# A nanobody against a GatB/YqeY domain protein

The starting design is a nanobody that lays its three CDR loops across helices and loops of a GatB/YqeY domain-containing protein from Thiotrichales. All structures and binding effects described here are computed, not measured.

Target: MSQIFDQLTLDMKESMKNKDKNRLTTIRMAMSVIKQKQIDEKIQITDEVVIAVITKMIKQRQDSFDQYIKANRAELAEGEKREIEILTQYMPKQLSDEEVVAIVQKAIESVGATSMKEIGKIMASVKKELAGRTDMSKVSAIVKSNLA

Starting nanobody: QVQLQESGGGLVQAGGSLRLSCTTSGFLSDLALGSWFRQAPGEEREFVGAIGGLQGNTDYADSVKGRFTISRDNAKNTFYLQMNSLKTEDTAVYYCAAKHISLYIGRSASEYDYWGQGTQVTVSS

Predicted structure:
Amino acid sequence: MSQIFDQLTLDMKESMKNKDKNRLTTIRMAMSVIKQKQIDEKIQITDEVVIAVITKMIKQRQDSFDQYIKANRAELAEGEKREIEILTQYMPKQLSDEEVVAIVQKAIESVGATSMKEIGKIMASVKKELAGRTDMSKVSAIVKSNLA
Amino acid sequence: QVQLQESGGGLVQAGGSLRLSCTTSGFLSDLALGSWFRQAPGEEREFVGAIGGLQGNTDYADSVKGRFTISRDNAKNTFYLQMNSLKTEDTAVYYCAAKHISLYIGRSASEYDYWGQGTQVTVSS
Repeated sequence: MSQIFDQLTLDMKESMKNKDKNRLTTIRMAMSVIKQKQIDEKIQITDEVVIAVITKMIKQRQDSFDQYIKANRAELAEGEKREIEILTQYMPKQLSDEEVVAIVQKAIESVGATSMKEIGKIMASVKKELAGRTDMSKVSAIVKSNLA
Repeated sequence: QVQLQESGGGLVQAGGSLRLSCTTSGFLSDLALGSWFRQAPGEEREFVGAIGGLQGNTDYADSVKGRFTISRDNAKNTFYLQMNSLKTEDTAVYYCAAKHISLYIGRSASEYDYWGQGTQVTVSS
């Protein structure tokens, strides 16, 4: 079950009612990608699935934005930015560094990890809680520093 | 083409305060990351702090946390670094840097696309 997907559904209907073409198109695209992933992978639509899809969509649009700026196509870059703004509304609240450190330290203690060979185990154990709420490369660095 | 210009550097006694400004020109997204880095002589450029990301968060290096504050004034196209309780080890050239749009705050210099020319901060004992 996904509260974010339910919100996407409600906002799609609201965007149709308000004739907000840009918002509607962006939401429909996100929902289409999520539903296709459900079918192809035979999984439930959870908040984790929705966050992963939206994160990837935002990254793709950041890349396109950068390319359009580089090509001096500011008008096309603005379109990408607008879609990012819409998608960002569905991302979860970001965690502070202190919150991330606390979660990582708790996971290290729970796993009983004492060395770098266990980093993959730690990363797997925190992924569900942290993905989409912080930069996972930052998490990797924090894990490494706490295992040294 | 985005251009960044730092101002506000100078000489200050230990324990004192200084405020750096980074004025941007050209197109820079409202979602932009703004950051400060510093480089002391003979050392590599190090992250000081940043503001931005999806929700306008801040991040600071441990060495400055609690003493430095980053803020942004979009109406003036300016990022600020308020430096309080300055120490001699804060002596460095301070650079502002920016990236149009990023999901997360990055601490690596390579993650930023635009750079200012730097302003010298010297903290005397």

Residues are numbered sequentially along each chain, not by an antibody scheme. Binder I101, in CDR3, rests on a helical patch formed by target Q62, F65, K81 and I84, while binder L31, in CDR1, lies against nearby target E85. In CDR2, Q55 hydrogen-bonds to the target backbone at P92 and Q94.

## The helical patch and its surroundings

Predicted binding strength for the L31W variant is far lower than for the starting design. Leucine touches target E85, but with the bulkier tryptophan no reliable pose emerges, so crowding is only a possible cause.

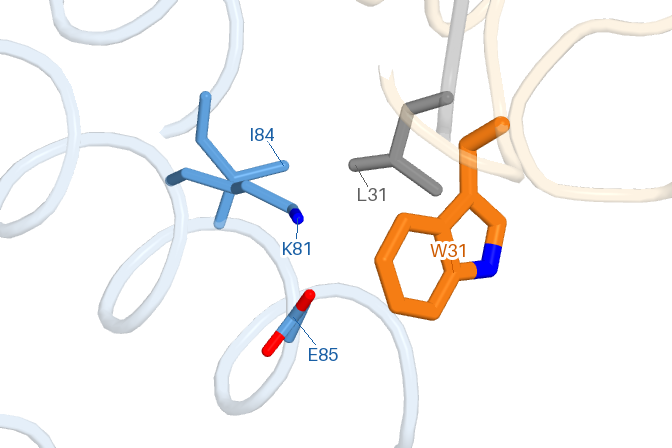
L31W beside target K81, I84 and E85, with the old side chain gray, the new one orange and target residues blue. Each close-up shows one of several predicted models, with close polar atoms joined by dashes; the text goes by what most predictions agree on, which may be fewer bonds.

The I101N change is predicted to hurt badly. The complex can no longer be modelled with confidence, plausibly because polar asparagine leaves target F65 and I84 without the nonpolar cover that isoleucine supplies.

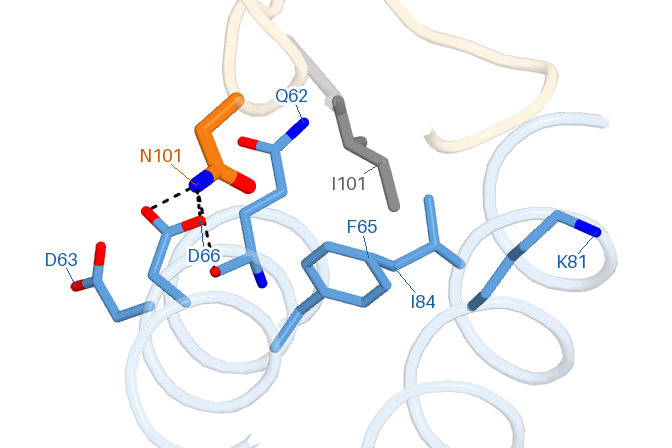
I101N with target Q62, D63, F65, D66, K81 and I84.

What F27Y+L31N+Y104N produces is much weaker predicted binding. Originally, binder F27 meets target F65 and I69, binder L31 meets E85, and Y104 in CDR3 meets target T134 and D135. The new pose is uncertain, and no single mutation can be blamed.

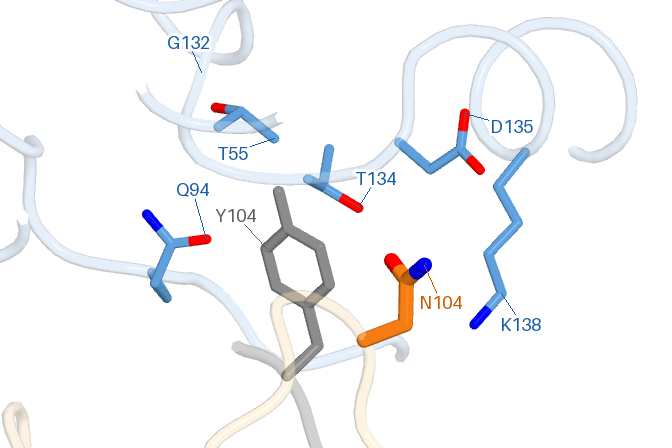
Y104N with target T55, Q94, G132, T134, D135 and K138.

Computed binding for S29W+Y104N+I105R falls far below that of the running best, still the starting design. The variant adds bulk against target K81, removes the ring on T134 and D135, and puts a positive charge near K138. Any of these could matter, but there is no dependable pose to judge from.

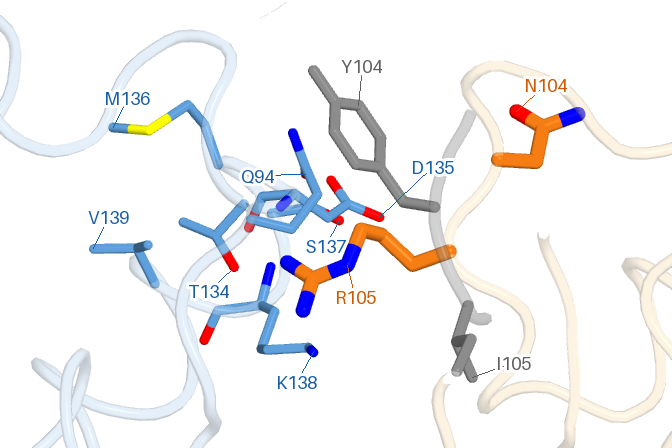
Y104N+I105R laid onto the earlier pose, with target Q94, T134, D135, M136, S137, K138 and V139.

The L31A change is predicted to help, and it is carried forward. Alanine only grazes target E85, while binder L54 moves from target T88 to E85. Binder Q55 picks up T88, and binder L103 reaches target Q94. The smaller side chain may give the other loops room to settle.

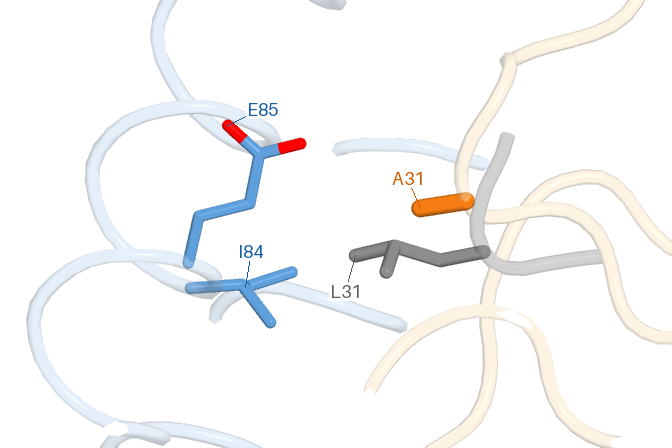
L31A with target I84 and E85.

Q55L+G56D+I101L produces much weaker modelled binding. Leucine at binder position 55 touches target Q94 but lacks the amide that bonds to the backbone, and binder D56 finds no steady partner. Binder L101 keeps target F65 and bonds through its backbone to Q62, yet gives up K81 and I84. Either site could account for the loss.

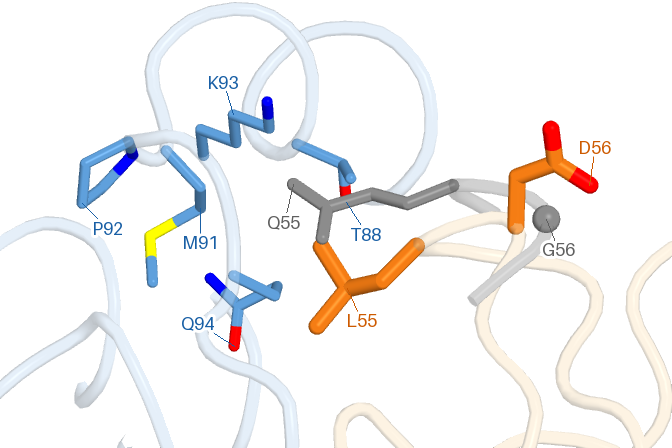
Q55L+G56D with target T88, M91, P92, K93 and Q94.

Predicted binding strength for A31W+G34N+I101N is higher than for the running best, and all three mutations are kept. The pose shifts so that binder W31 covers target Q62, F65, K81 and I84. Binder N101 rests against Q62, and position 34 still makes no steady contact.

W31 and N101 each fare badly alone in the starting design. A reasonable inference is that they exchange roles here, with asparagine vacating the patch and the broad indole ring filling it, although G34N may also contribute.

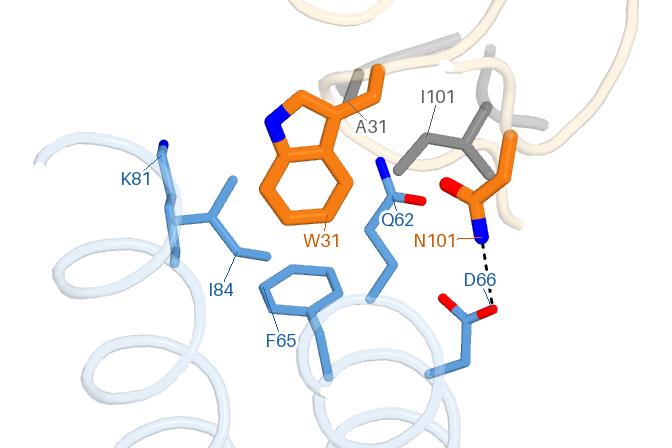
A31W+I101N with target Q62, F65, D66, K81 and I84, the old binder laid onto the new pose.

## Contacts flanking the patch

The D30E+L103F+G106P change is expected to hurt severely. It lengthens the CDR1 acid that pairs with target K81, enlarges the CDR3 residue lying on target K59, and stiffens the loop near target D97 and K138. Without a trustworthy pose, the cause stays unresolved.

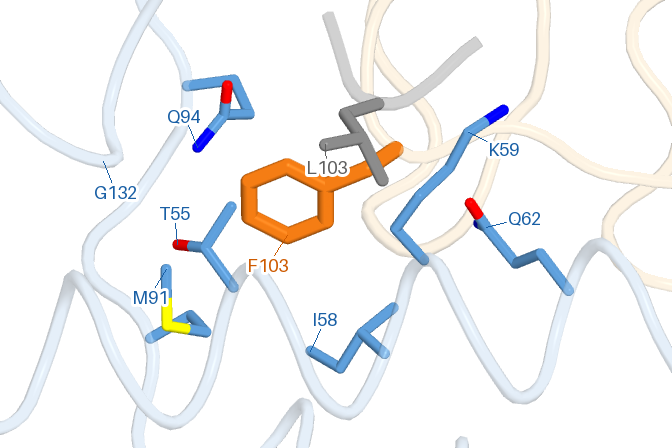
L103F with target T55, I58, K59, Q62, M91, Q94 and G132.

What G53S+H100G+L103I produces is far weaker computed binding, again with no settled pose. Glycine cannot supply the side-chain contact that binder H100 makes with target D66, and isoleucine changes the shape presented to target K59. Binder G53 has no steady contact to lose, though serine might alter CDR2.

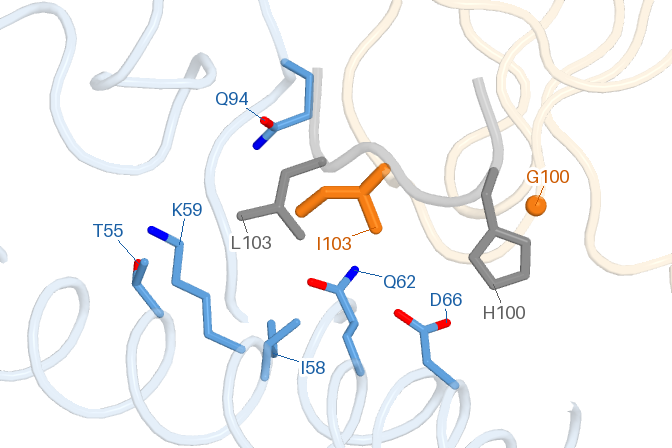
H100G+L103I with target T55, I58, K59, Q62, D66 and Q94.

Modelled binding strength for W31G+Q55R+H100N is far lower than for the running best. Binder positions 31 and 100 lose their hold on the helical patch and target D66. The nanobody docks differently, with its R55 forming salt bridges to target E80 and E83, which apparently cannot make up for the lost interface.

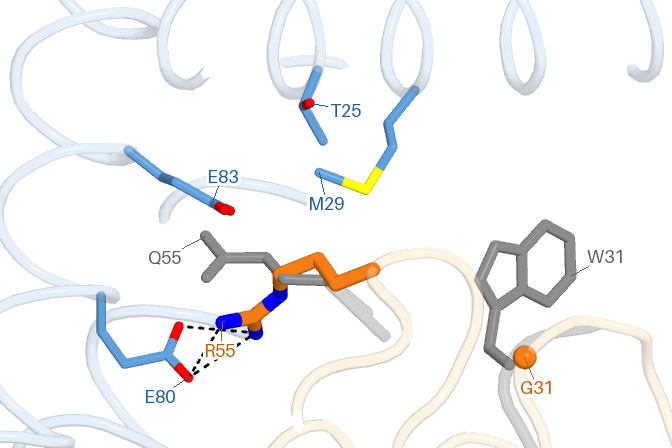
W31G+Q55R with target T25, M29, E80 and E83, the old binder laid onto the new pose.

## CDR3 from the helical patch to target D135 and K138

The T58I+G106Y+E111D change is predicted to help, and this variant becomes the running best. Where glycine hardly reaches the target, binder Y106 lies against target D135 and K138 and hydrogen-bonds to D135. Binder E111 sits near the like charge of target D97, whereas the shorter D111 forms a salt bridge with K138. Binder position 58 makes no steady contact either way, so the CDR3 pair is the likelier source of the gain.

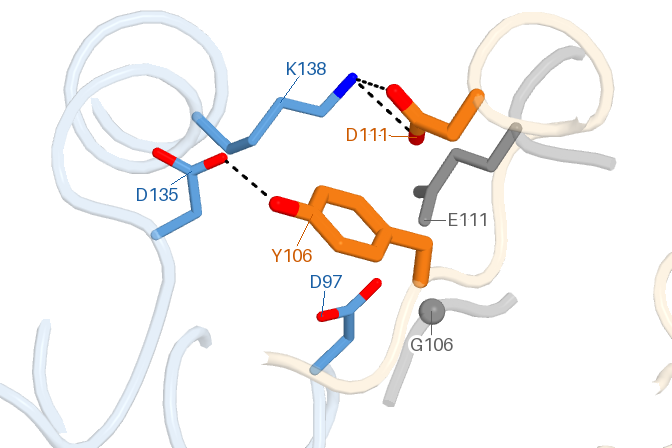
G106Y+E111D with target D97, D135 and K138.

W31L+N101I+Y106G, which restores three starting residues, produces much weaker predicted binding. Binder I101 reclaims the helical patch and L31 returns to target E85. The hydrogen bonds from binder positions 100 and 101 to target D66 disappear, as do the tyrosine's contacts, so covering the patch seems insufficient by itself.

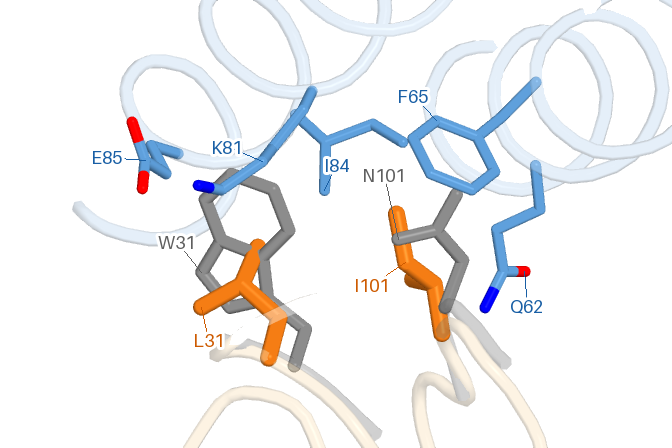
W31L+N101I with target Q62, F65, K81, I84 and E85, the old binder laid onto the new pose.

Expected binding strength for H100P+N101L+L103I is far below that of the running best. The pose shifts, the hydrogen bonds to target D66 are lost, and binder I103 meets target I58 instead of K59. Binder L101 occupies target F65, K81 and I84, while binder W31 loses Q62 and F65. This suggests again that large nonpolar residues at 31 and 101 compete for one surface.

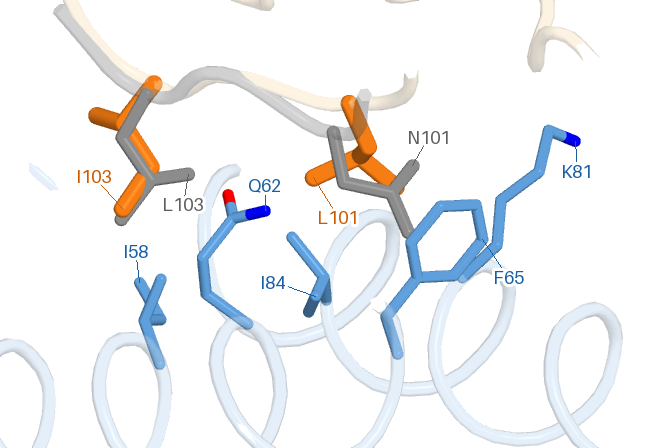
N101L+L103I with target I58, Q62, F65, K81 and I84, the old binder laid onto the new pose.

The Y106F change is computed to hurt. Phenylalanine preserves the packing against target D135 and K138 but loses the hydrogen bond to D135. Since only the hydroxyl is removed, that bond probably contributes in its own right.

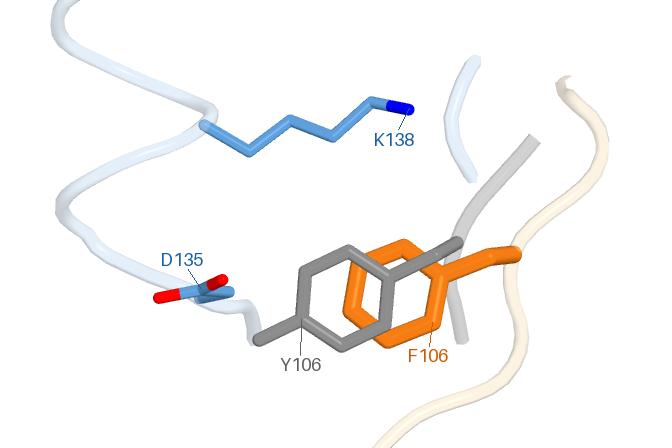
Y106F with target D135 and K138.

What Y106I produces is far weaker predicted binding. The shorter, branched side chain makes no lasting contact, and the salt bridge from binder D111 to target K138 also goes. Given the milder loss with phenylalanine, the ring appears to supply packing and perhaps to hold the lysine in place.

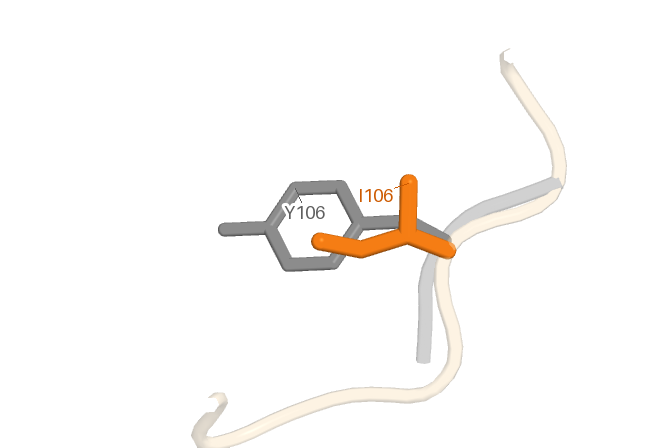
Y106I, the old binder laid onto the new pose, with no target residue close enough to draw.

Computed binding strength for W31G+Q55R+N101I is much lower than for the running best. Binder G31 leaves the patch, I101 takes over target F65, K81 and I84, and both hydrogen bonds to target D66 vanish. Binder R55 keeps the bond to the target backbone at P92 but not at Q94. These losses cannot be weighed separately.

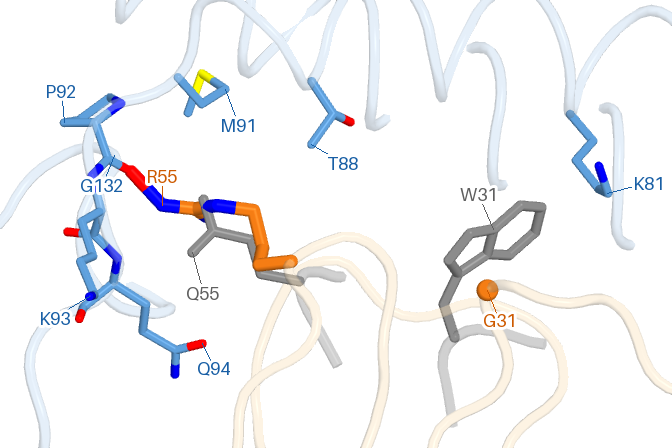
W31G+Q55R with target K81, T88, M91, P92, K93, Q94 and G132.

## The interface as a whole

The best design overall carries L31W+G34N+T58I+I101N+G106Y+E111D relative to the start. Its interface is modelled with confidence, and its predicted binding is far stronger.

Final nanobody: QVQLQESGGGLVQAGGSLRLSCTTSGFLSDWALNSWFRQAPGEEREFVGAIGGLQGNIDYADSVKGRFTISRDNAKNTFYLQMNSLKTEDTAVYYCAAKHNSLYIYRSASDYDYWGQGTQVTVSS

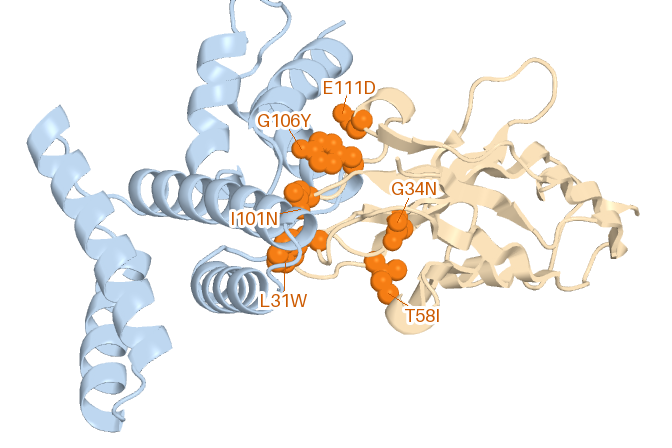
The final complex, with the target pale blue, the binder pale orange and side chains that differ from the start as orange spheres.

The predictions favor a large aromatic residue at binder position 31 over target Q62, F65, K81 and I84, provided that position 101 is small and polar. Binder N101 and H100 then hydrogen-bond to target D66. At target D135 and K138, they favor tyrosine at binder position 106, for both its ring and its hydroxyl, accompanied by aspartate at 111.

The favored design also retains binder Q55 against the target backbone, D30 paired with target K81, and packing from F27, L103 and Y104, although none of these is tested alone. The predictions argue against putting bulky nonpolar residues at both 31 and 101, leaving the helical patch uncovered, or removing the ring at 106.